# Reading a minibinder's interface with a Pneumocystis deaminase

A tyrosine, with its broad ring and polar tip, sits on a surface helix of a CMP/dCMP-type deaminase domain-containing protein from Pneumocystis. That protein is our target, and the binder is a helical miniprotein of 94 residues. Every complex here is a computer model, and every binding outcome is a prediction drawn from it, not a measurement.

Target sequence: MNQQTDEYFMKEAIKEANKCTPTKKAFCVGAVIVKNGKIESRGFSRELPNNTHAEECALMKLPDIKIAISAEMYTTMEPCSIRLSGKLPCVNRIIYSGIKRVVFGVKEPNTFVKCTGMSTLRKHGIEVKFIQKMEKECLNIAQQGHS

Starting binder: DNTKERLQELIDFAMFLMELIKKNGISEEEAIKYFKKVSRRLFSNPDEIKKMKDWAAEELEELLKKQGKENNGEYEKEAAELLEKVLEEIAKAQ

Computed backbone of the complex, before any changes:
């Protein structure tokens, strides 16, 4: 994958993040799942019931979950590795889905508990890329509503 | 050591598969085929797999009962049955 292709799909994830209703308590995140150069699904924070994350929504909205095998995920923020309210962490959902590569725009900022999402993904053989040039844009969108 | 943590990951995987069956409408057979394609990366250490299989034969029911309560218990019985099948498929990959 070349850098222009990765930037294109990150811009599509940013479009998803902008669909979020901003709130002081949570980030606005967007994600897309790509297979063979085609976007197969999209998701954004809290799009589905029960406080869903963008990554979870994108996976749940695939027309066939087998598409996720060897697919790529573009997400505006580092996937969470922390189990919240008994829910399976987004990092684990990505790992179990068979996604081979994750590209993200910003690391999760200032958590009370240290997040290790990228290192956990790498331990499980998933390629991880940080698009640093888009970090400020992804962060600004994620923090909409935070003041 | 990390054997209990690895068992938790296996339980989490079974719960993920149950979500696929319930929400995506795939069959149990399709879910197991899906697992076989993904599992090589997740559970590739044969010594850990042997330990998990041995522990599962003795303690699986109690561990799943405890973990099912933490996950609202919606899929506990079905997940336990699926997990036994998943462990069997992992063992065959050895």
């Amino acid at each position: 994958m070349n850098q222009q292709t990765d930037e294109y799909f990150m811009k599509e994830a940013i479009k998803e993040a902008n669909k979020c209703t901003p709130t002081k308590k949570a980030f606005c995140v967007g994600a897309v799942i790509v297979k063979n150069g085609k976007i197969e699904s999209r998701g954004f924070s809290r799009e589905l019931p029960n406080n869903t994350h963008a990554e979870e929504c994108a996976l749940m909205k695939l027309p066939d979950i087998k598409i996720a095998i060897s697919a790529e995920m573009y997400t505006t923020m580092e996937p969470c590795s922390i189990r919240l309210s008994g829910k399976l962490p987004c990092v684990n959902r990505i790992i179990y889905s068979g996604i081979k590569r994750v590209v993200f725009g910003v690391k999760e900022p200032n958590t009370f508990v240290k997040c290790t999402g990228m290192s956990t993904l790498r331990k499980h053989g998933i390629e991880v890329k940080f698009i640093q040039k888009m970090e400020k844009e992804c962060l600004n969108i994620a923090q909409q509503g935070h003041s | 050591d990390n054997t209990k943590e690895r068992l938790q990951e296996l339980i989490d995987f079974a719960m993920f598969l149950m979500e696929l069956i319930k929400k995506n409408g795939i069959s149990e057979e399709e879910a197991i085929k899906y697992f076989k394609k993904v599992s090589r990366r997740l559970f590739s250490n044969p010594d850990e797999i042997k330990k998990m299989k041995d522990w599962a034969a003795e303690e699986l029911e109690e561990l799943l009962k405890k973990q099912g309560k933490e996950n609202n218990g919606e899929y506990e019985k079905e997940a336990a049955e699926l997990l036994e099948k998943v462990l069997e498929e992992i063992a065959k990959a050895q």

Each mutant is made from the best binder so far, the incumbent, and compared with it. Mutations are always in the binder.

## The second helix and the face of the first

The starting design has no reliable placement on the target, so Tyr34, in its second helix, has no known partners. Is predicted binding increased, decreased or unchanged by Tyr34→His?

It is greatly increased, and this mutant becomes the incumbent. His34 lies against the target's Ile65, Ile69 and Ser97 and hydrogen-bonds to the backbone of Tyr96 and Ser97. The smaller ring, with its polar nitrogens, probably fits where tyrosine cannot.

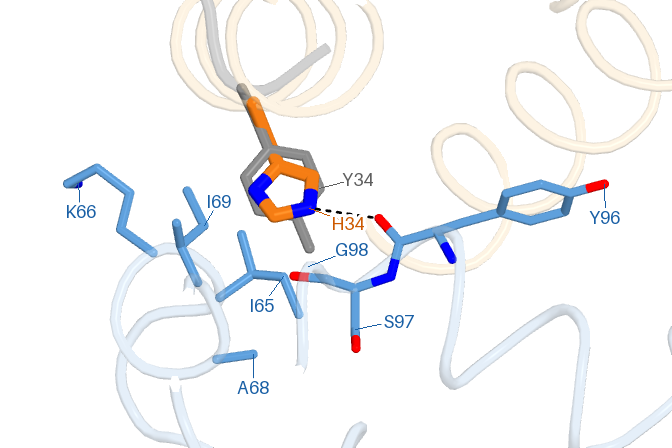
Tyr34→His near the target's Ile65, Ile69, Tyr96 and Ser97, with the old side chain gray, the new one orange and target residues blue. These views use one predicted model apiece and draw its polar contacts as dashes; the text counts only contacts that most of the models share.

In the first helix, Asp12 forms a salt bridge with the target's Arg83 and rests against Leu88 and Tyr96. The binder's loop residue Asn71 grazes the target's Gly86 and Lys87. What do Asp12→Trp and Asn71→His together do to predicted binding strength?

It is about the same, so the incumbent stays. Trp12 gives up the salt bridge but covers the target's Leu88, Asn92 and Tyr96, while His71 makes no lasting contact. Gains and losses may cancel.

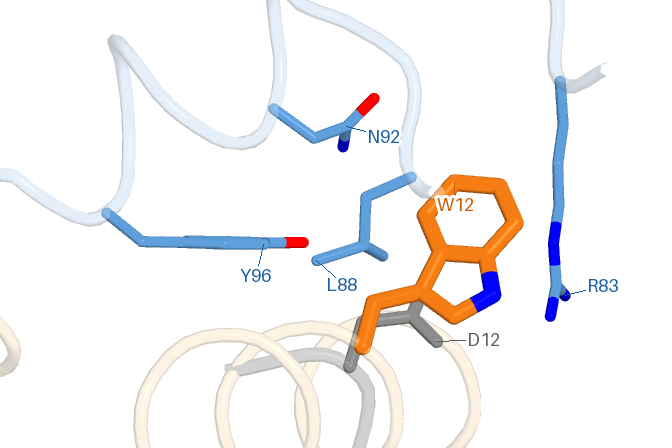
Asp12→Trp beside the target's Arg83, Leu88, Asn92 and Tyr96.

Val38, in the second helix, sits against the target's Tyr96 and Gly98, and Gln67, in the third, just brushes its Arg83. Would Val38→Ala with Gln67→Glu be expected to raise or lower binding relative to the incumbent?

Lower it, most likely by a lot. The model can no longer place the binder with confidence. Alanine may leave a gap where valine fitted, but the two mutations cannot be judged separately here.

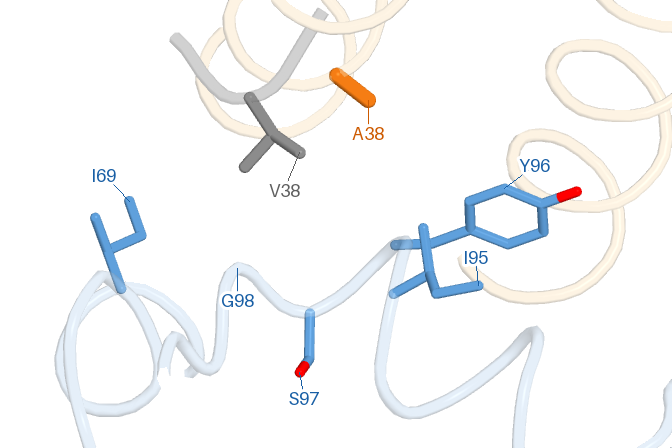
Val38→Ala laid onto the incumbent's pose, near the target's Ile69, Tyr96 and Gly98.

The binder's loop residue Arg41 hydrogen-bonds to the backbone of the target's Ile95, and Asn71 has only its glancing contacts. With Arg41→Thr and Asn71→Ser, does modeled binding go up, go down or hold?

It goes far down, and no dependable pose remains. Threonine is probably too short to reach that backbone, though the serine may contribute to the loss.

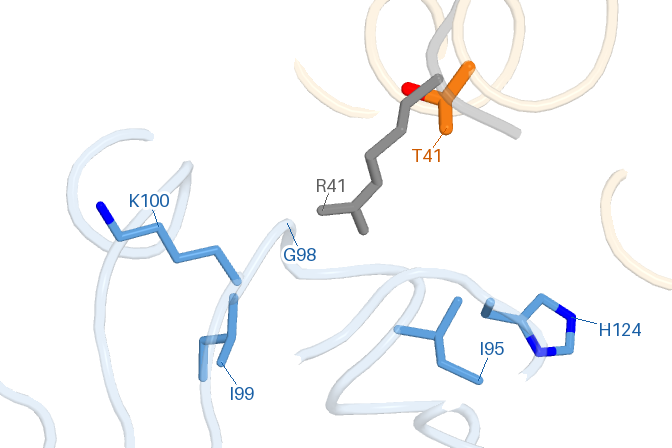
Arg41→Thr laid onto the incumbent's pose, near the target's Ile95, Gly98 and Lys100.

Phe16 lies against the target's Arg93, Tyr96 and Ser97, one helical turn from the binder's Asp12 and its salt bridge. How do Asp12→Tyr and Phe16→His affect predicted binding strength?

It decreases sharply, and the placement becomes uncertain. The pair removes a charge and makes a nonpolar ring polar. Since tryptophan was accommodated at position 12, suspicion leans toward position 16.

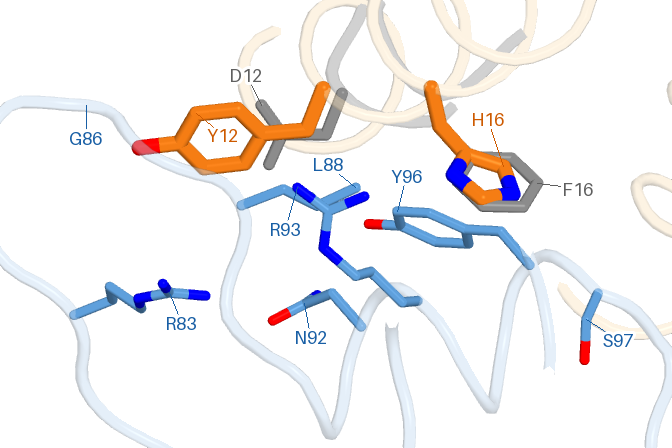
Asp12→Tyr and Phe16→His beside the target's Arg83, Leu88, Arg93 and Tyr96.

Glu19, further along the first helix, forms a salt bridge with the target's Arg93 but also sits near the like charge of its Glu56. Should we expect Glu19→Tyr to raise or lower binding?

Lower it, most likely, and steeply. The model finds no convincing arrangement. The attraction to arginine may be worth more than the repulsion costs, or the ring may be too bulky.

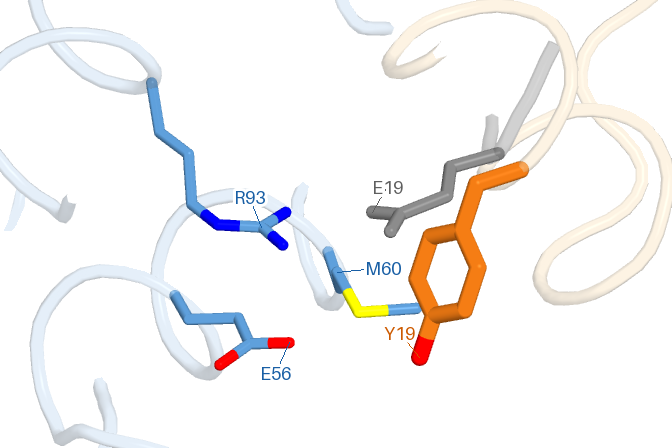
Glu19→Tyr laid onto the incumbent's pose, among the target's Glu56, Met60 and Arg93.

Near the end of that helix, Asn24 hydrogen-bonds to the backbone of the target's Met60. Pair Asn24→Gln with Glu19→Asp, at the position facing the target's Arg93. Is predicted binding increased, decreased or unchanged?

It is essentially unchanged, and the incumbent stays. Asp19 keeps the salt bridge and is no longer close to the target's Glu56. Gln24 bonds to the backbone of the target's Leu59 and Met60 and leans on Met60. Both mutations preserve the side chain's chemistry, which probably explains the tolerance.

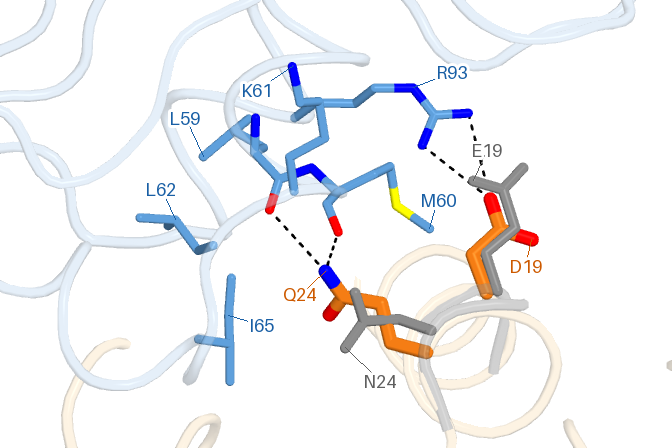
Glu19→Asp and Asn24→Gln with the target's Leu59, Met60 and Arg93.

## Around the target's Tyr96

The binder's Phe13 touches the target's Tyr96, and its Lys37 lies along the target's Ile69. What is the impact of Phe13→Tyr and Lys37→Val on computed binding strength?

It decreases. Both new residues keep their partners, but the binder's His34 loses its hydrogen bond to the backbone of the target's Tyr96. One or both mutations may nudge the helices out of position.

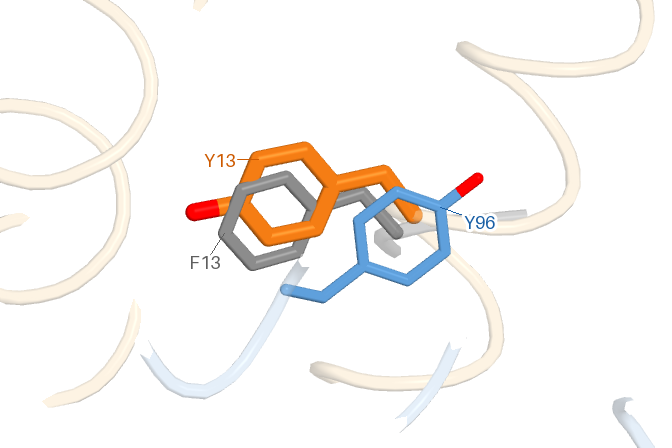
Phe13→Tyr next to the target's Tyr96.

Now take Phe16→His alone, replacing the ring that meets the target's Arg93, Tyr96 and Ser97. Would it be expected to raise or lower binding?

Lower it, most likely by a wide margin, with no trustworthy pose left. This mutation is enough to account for the earlier loss alongside Asp12→Tyr. The spot appears to need a nonpolar ring, even though histidine suits position 34.

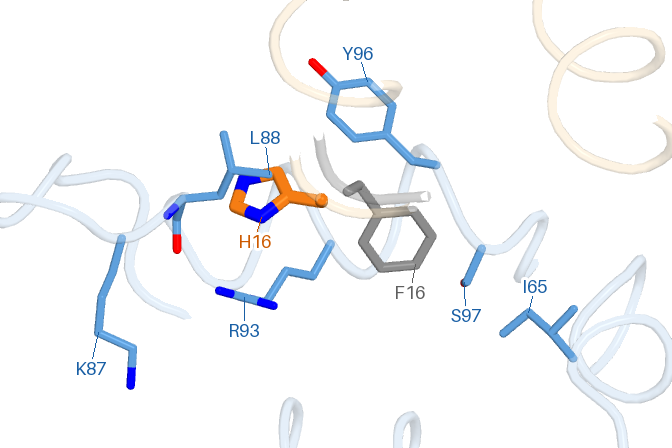
Phe16→His laid onto the incumbent's pose, near the target's Arg93, Tyr96 and Ser97.

The binder's Glu19 pairs with the target's Arg93, and its Arg41 reaches the backbone of the target's Ile95. Do Glu19→Leu and Arg41→Glu leave predicted binding higher, lower or the same?

Much lower, and the binder again lacks a settled placement. Leucine cannot form the salt bridge, and glutamate cannot donate a hydrogen bond to a backbone carbonyl. Either could be responsible.

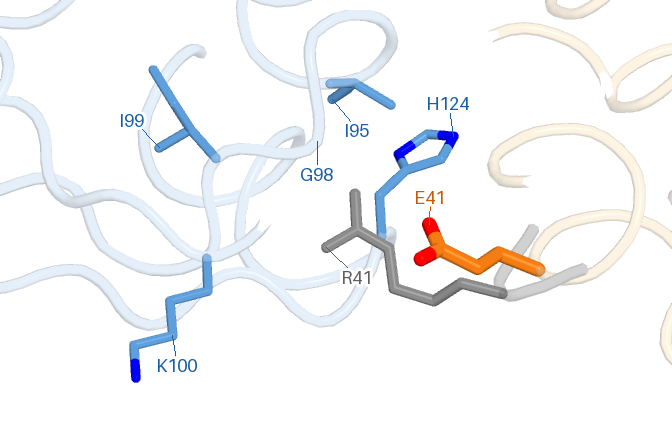
Arg41→Glu laid onto the incumbent's pose, near the target's Ile95, Gly98 and Lys100.

Return to the binder's Val38, nestled against the target's Tyr96 and Gly98. How does Val38→Ser affect modeled binding strength?

It falls heavily, and the pose is no longer credible. Serine, like the alanine tried earlier, lacks valine's branch and probably leaves the space underfilled.

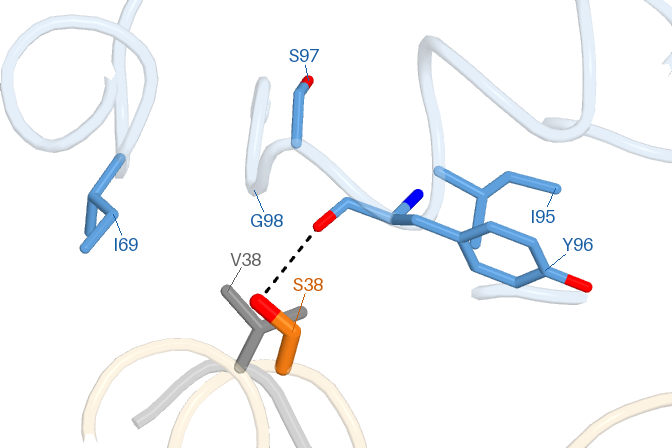
Val38→Ser beside the target's Ile69, Tyr96 and Gly98.

Early in the first helix, Glu9 only skims the target's Tyr96 and His124, while Ala14 has no regular partner on the target. Would Glu9→His with Ala14→Val be expected to raise or lower binding?

Raise it, most likely, and this mutant becomes the incumbent. His9 hydrogen-bonds to the target's Tyr96 and His124 and rests against the latter. The binder's Glu5 also gains a salt bridge to the target's Lys123. Val14 stays clear of the target but could steady the binder's fold, so the credit cannot be assigned.

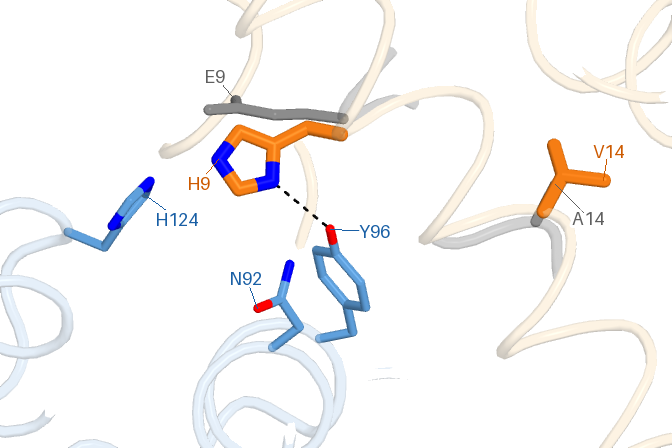
Glu9→His and Ala14→Val, with the target's Asn92, Tyr96 and His124.

The binder's Asp12 still pairs with the target's Arg83 and touches Leu88 and Tyr96, while the binder's Lys22 makes no steady contact. Is predicted binding increased, decreased or unchanged by Asp12→Trp with Lys22→Asp?

It is increased, and both mutations join the incumbent. Trp12 spreads over the target's Leu88, Asn92 and Tyr96, and Asp22 remains out of contact. The binder's Phe16, Glu19 and Leu20 now reach the target's Met60, while Glu5 loses its salt bridge and His9 its bond to the target's His124. The helix seems to resettle. Tryptophan brought no net gain earlier, so the accompanying mutation or the new background may matter.

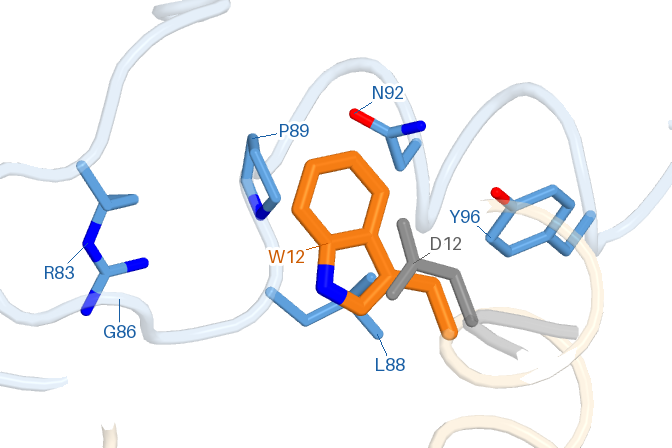
Asp12→Trp among the target's Arg83, Leu88, Asn92 and Tyr96.

## The rim of the interface

In this incumbent, Gln67 hydrogen-bonds to the backbone of the target's Gly86 and lies against Gly86 and Lys87. What does Gln67→Phe do to predicted binding strength?

It decreases. Phe67 makes no lasting contact, and a new one between the binder's Leu42 and the target's Tyr96 does not compensate. Exposed loop backbone probably favors a hydrogen-bonding partner over a nonpolar ring.

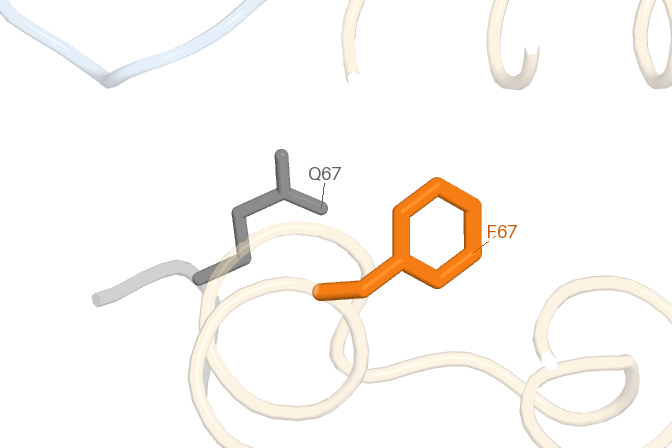
Gln67→Phe, with the old binder laid onto the new pose and no target residue close enough to draw.

Lys36 is in the second helix and has no consistent contact with the target. Would Lys36→Leu be expected to raise or lower binding?

Neither; it would likely leave binding about the same, and the incumbent stays. Leu36 is also out of contact, which presumably explains the indifference.

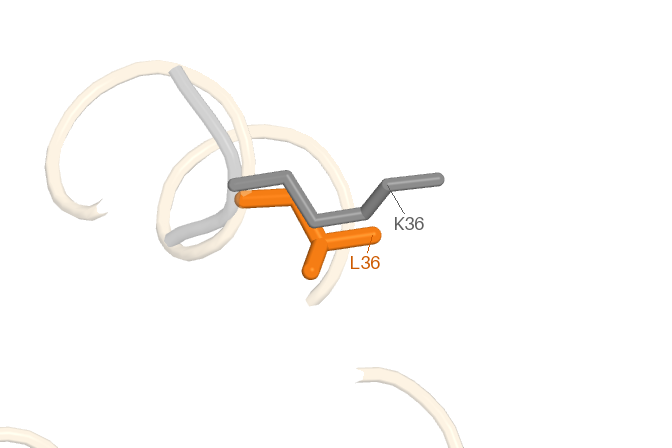
Lys36→Leu, with no target residue close enough to draw.

Met15, in the first helix, also has no steady partner on the target. With Met15→Gln, does computed binding go up, go down or hold?

It goes down. Yet Gln15 hydrogen-bonds to the target's Arg83 and the backbone of Gly86, and touches Leu88. The binder's Glu5 and His9 even recover their bonds to the target's Lys123 and His124. The contacts do not explain this result.

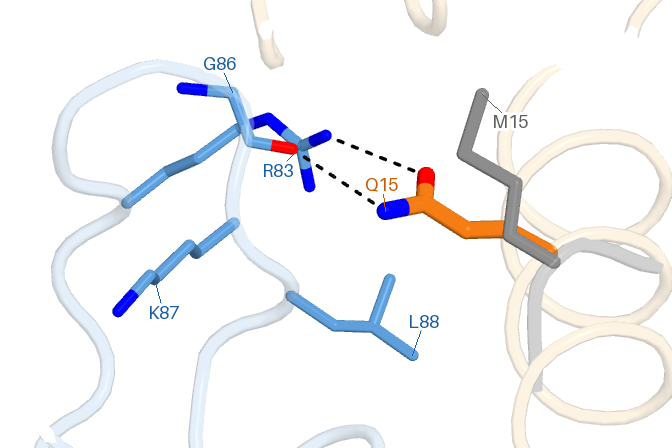
Met15→Gln near the target's Arg83, Gly86 and Leu88.

## The patch around the target's Ile65 and Ile69

The binder's Val38 now touches the target's Ile69 as well as Tyr96 and Gly98. What is the impact of Val38→Thr on predicted binding strength?

It is largely unaffected, so valine stays. Thr38 keeps the contact with the target's Ile69 and hydrogen-bonds to the backbone of Tyr96. Threonine has the branch that alanine and serine lack, suggesting that shape matters more here than polarity.

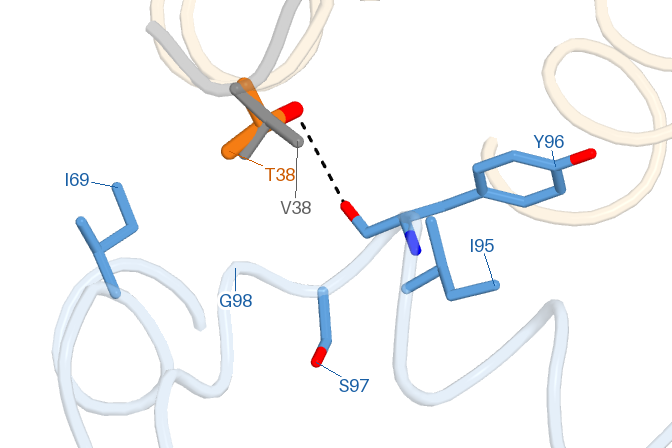
Val38→Thr beside the target's Ile69, Tyr96 and Gly98.

The binder's Asn24 now hydrogen-bonds to the backbone of the target's Met60 and Leu62. Relative to the incumbent, would Asn24→Leu be expected to raise or lower binding?

Lower it, most likely. Leu24 touches the target's Met60 and Ile65 but cannot form those bonds, and the binder's Phe16, Glu19 and Leu20 lose contact with Met60. An amide, whether asparagine or glutamine, seems to hold this end of the helix in place.

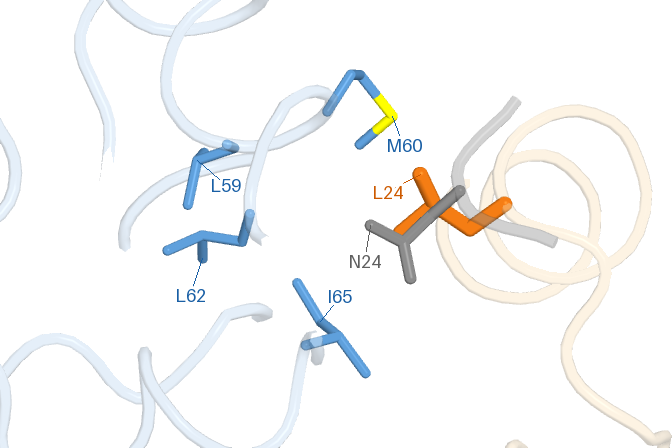
Asn24→Leu near the target's Met60, Leu62 and Ile65.

## What the target wants

The best design carries Glu9→His, Asp12→Trp, Ala14→Val, Lys22→Asp and Tyr34→His. Its modeled interface is confident, and its predicted binding is far better than that of the start.

Final binder: DNTKERLQHLIWFVMFLMELIDKNGISEEEAIKHFKKVSRRLFSNPDEIKKMKDWAAEELEELLKKQGKENNGEYEKEAAELLEKVLEEIAKAQ

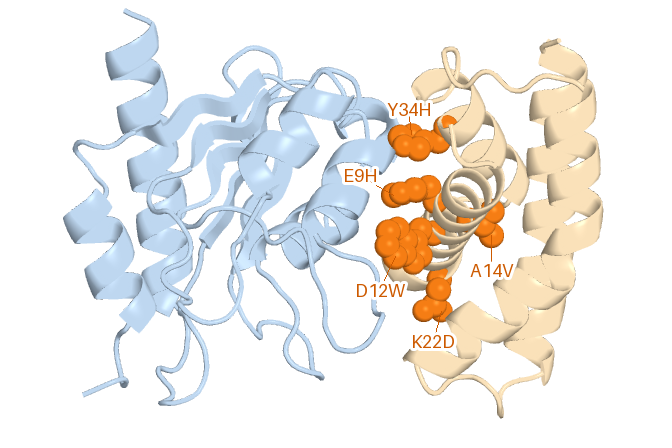
The final complex, with the target pale blue, the binder pale orange and side chains that differ from the start as orange spheres.

The predictions favor a binder that surrounds the target's Tyr96. The first helix supplies the rings of Trp12, Phe13 and Phe16, along with a backbone hydrogen bond involving His9. The second supplies His34, a compact ring that bonds to target backbone, and a branched valine or threonine at position 38. His34 and Phe16 have the clearest support from single mutations, while His9 and Trp12 were kept only as parts of pairs.

Around this center, the binder's Leu20, Ile26 and Lys37 help cover the target's nonpolar Met60, Ile65 and Ile69. The models favor an acid at binder position 19, facing the target's Arg93, and the binder's Lys23 pairs with the target's Glu56. They also favor amides at positions 24 and 67, where target backbone is exposed. Arg41 is prudent to keep, although it was never mutated alone and is not among the final contacts.

The predictions argue against tyrosine at binder position 34, histidine at 16, glutamine at 15, an unbranched small residue at 38, losing the acid at 19, and nonpolar replacements for the amides at 24 and 67. Added contacts alone do not ensure better predicted binding.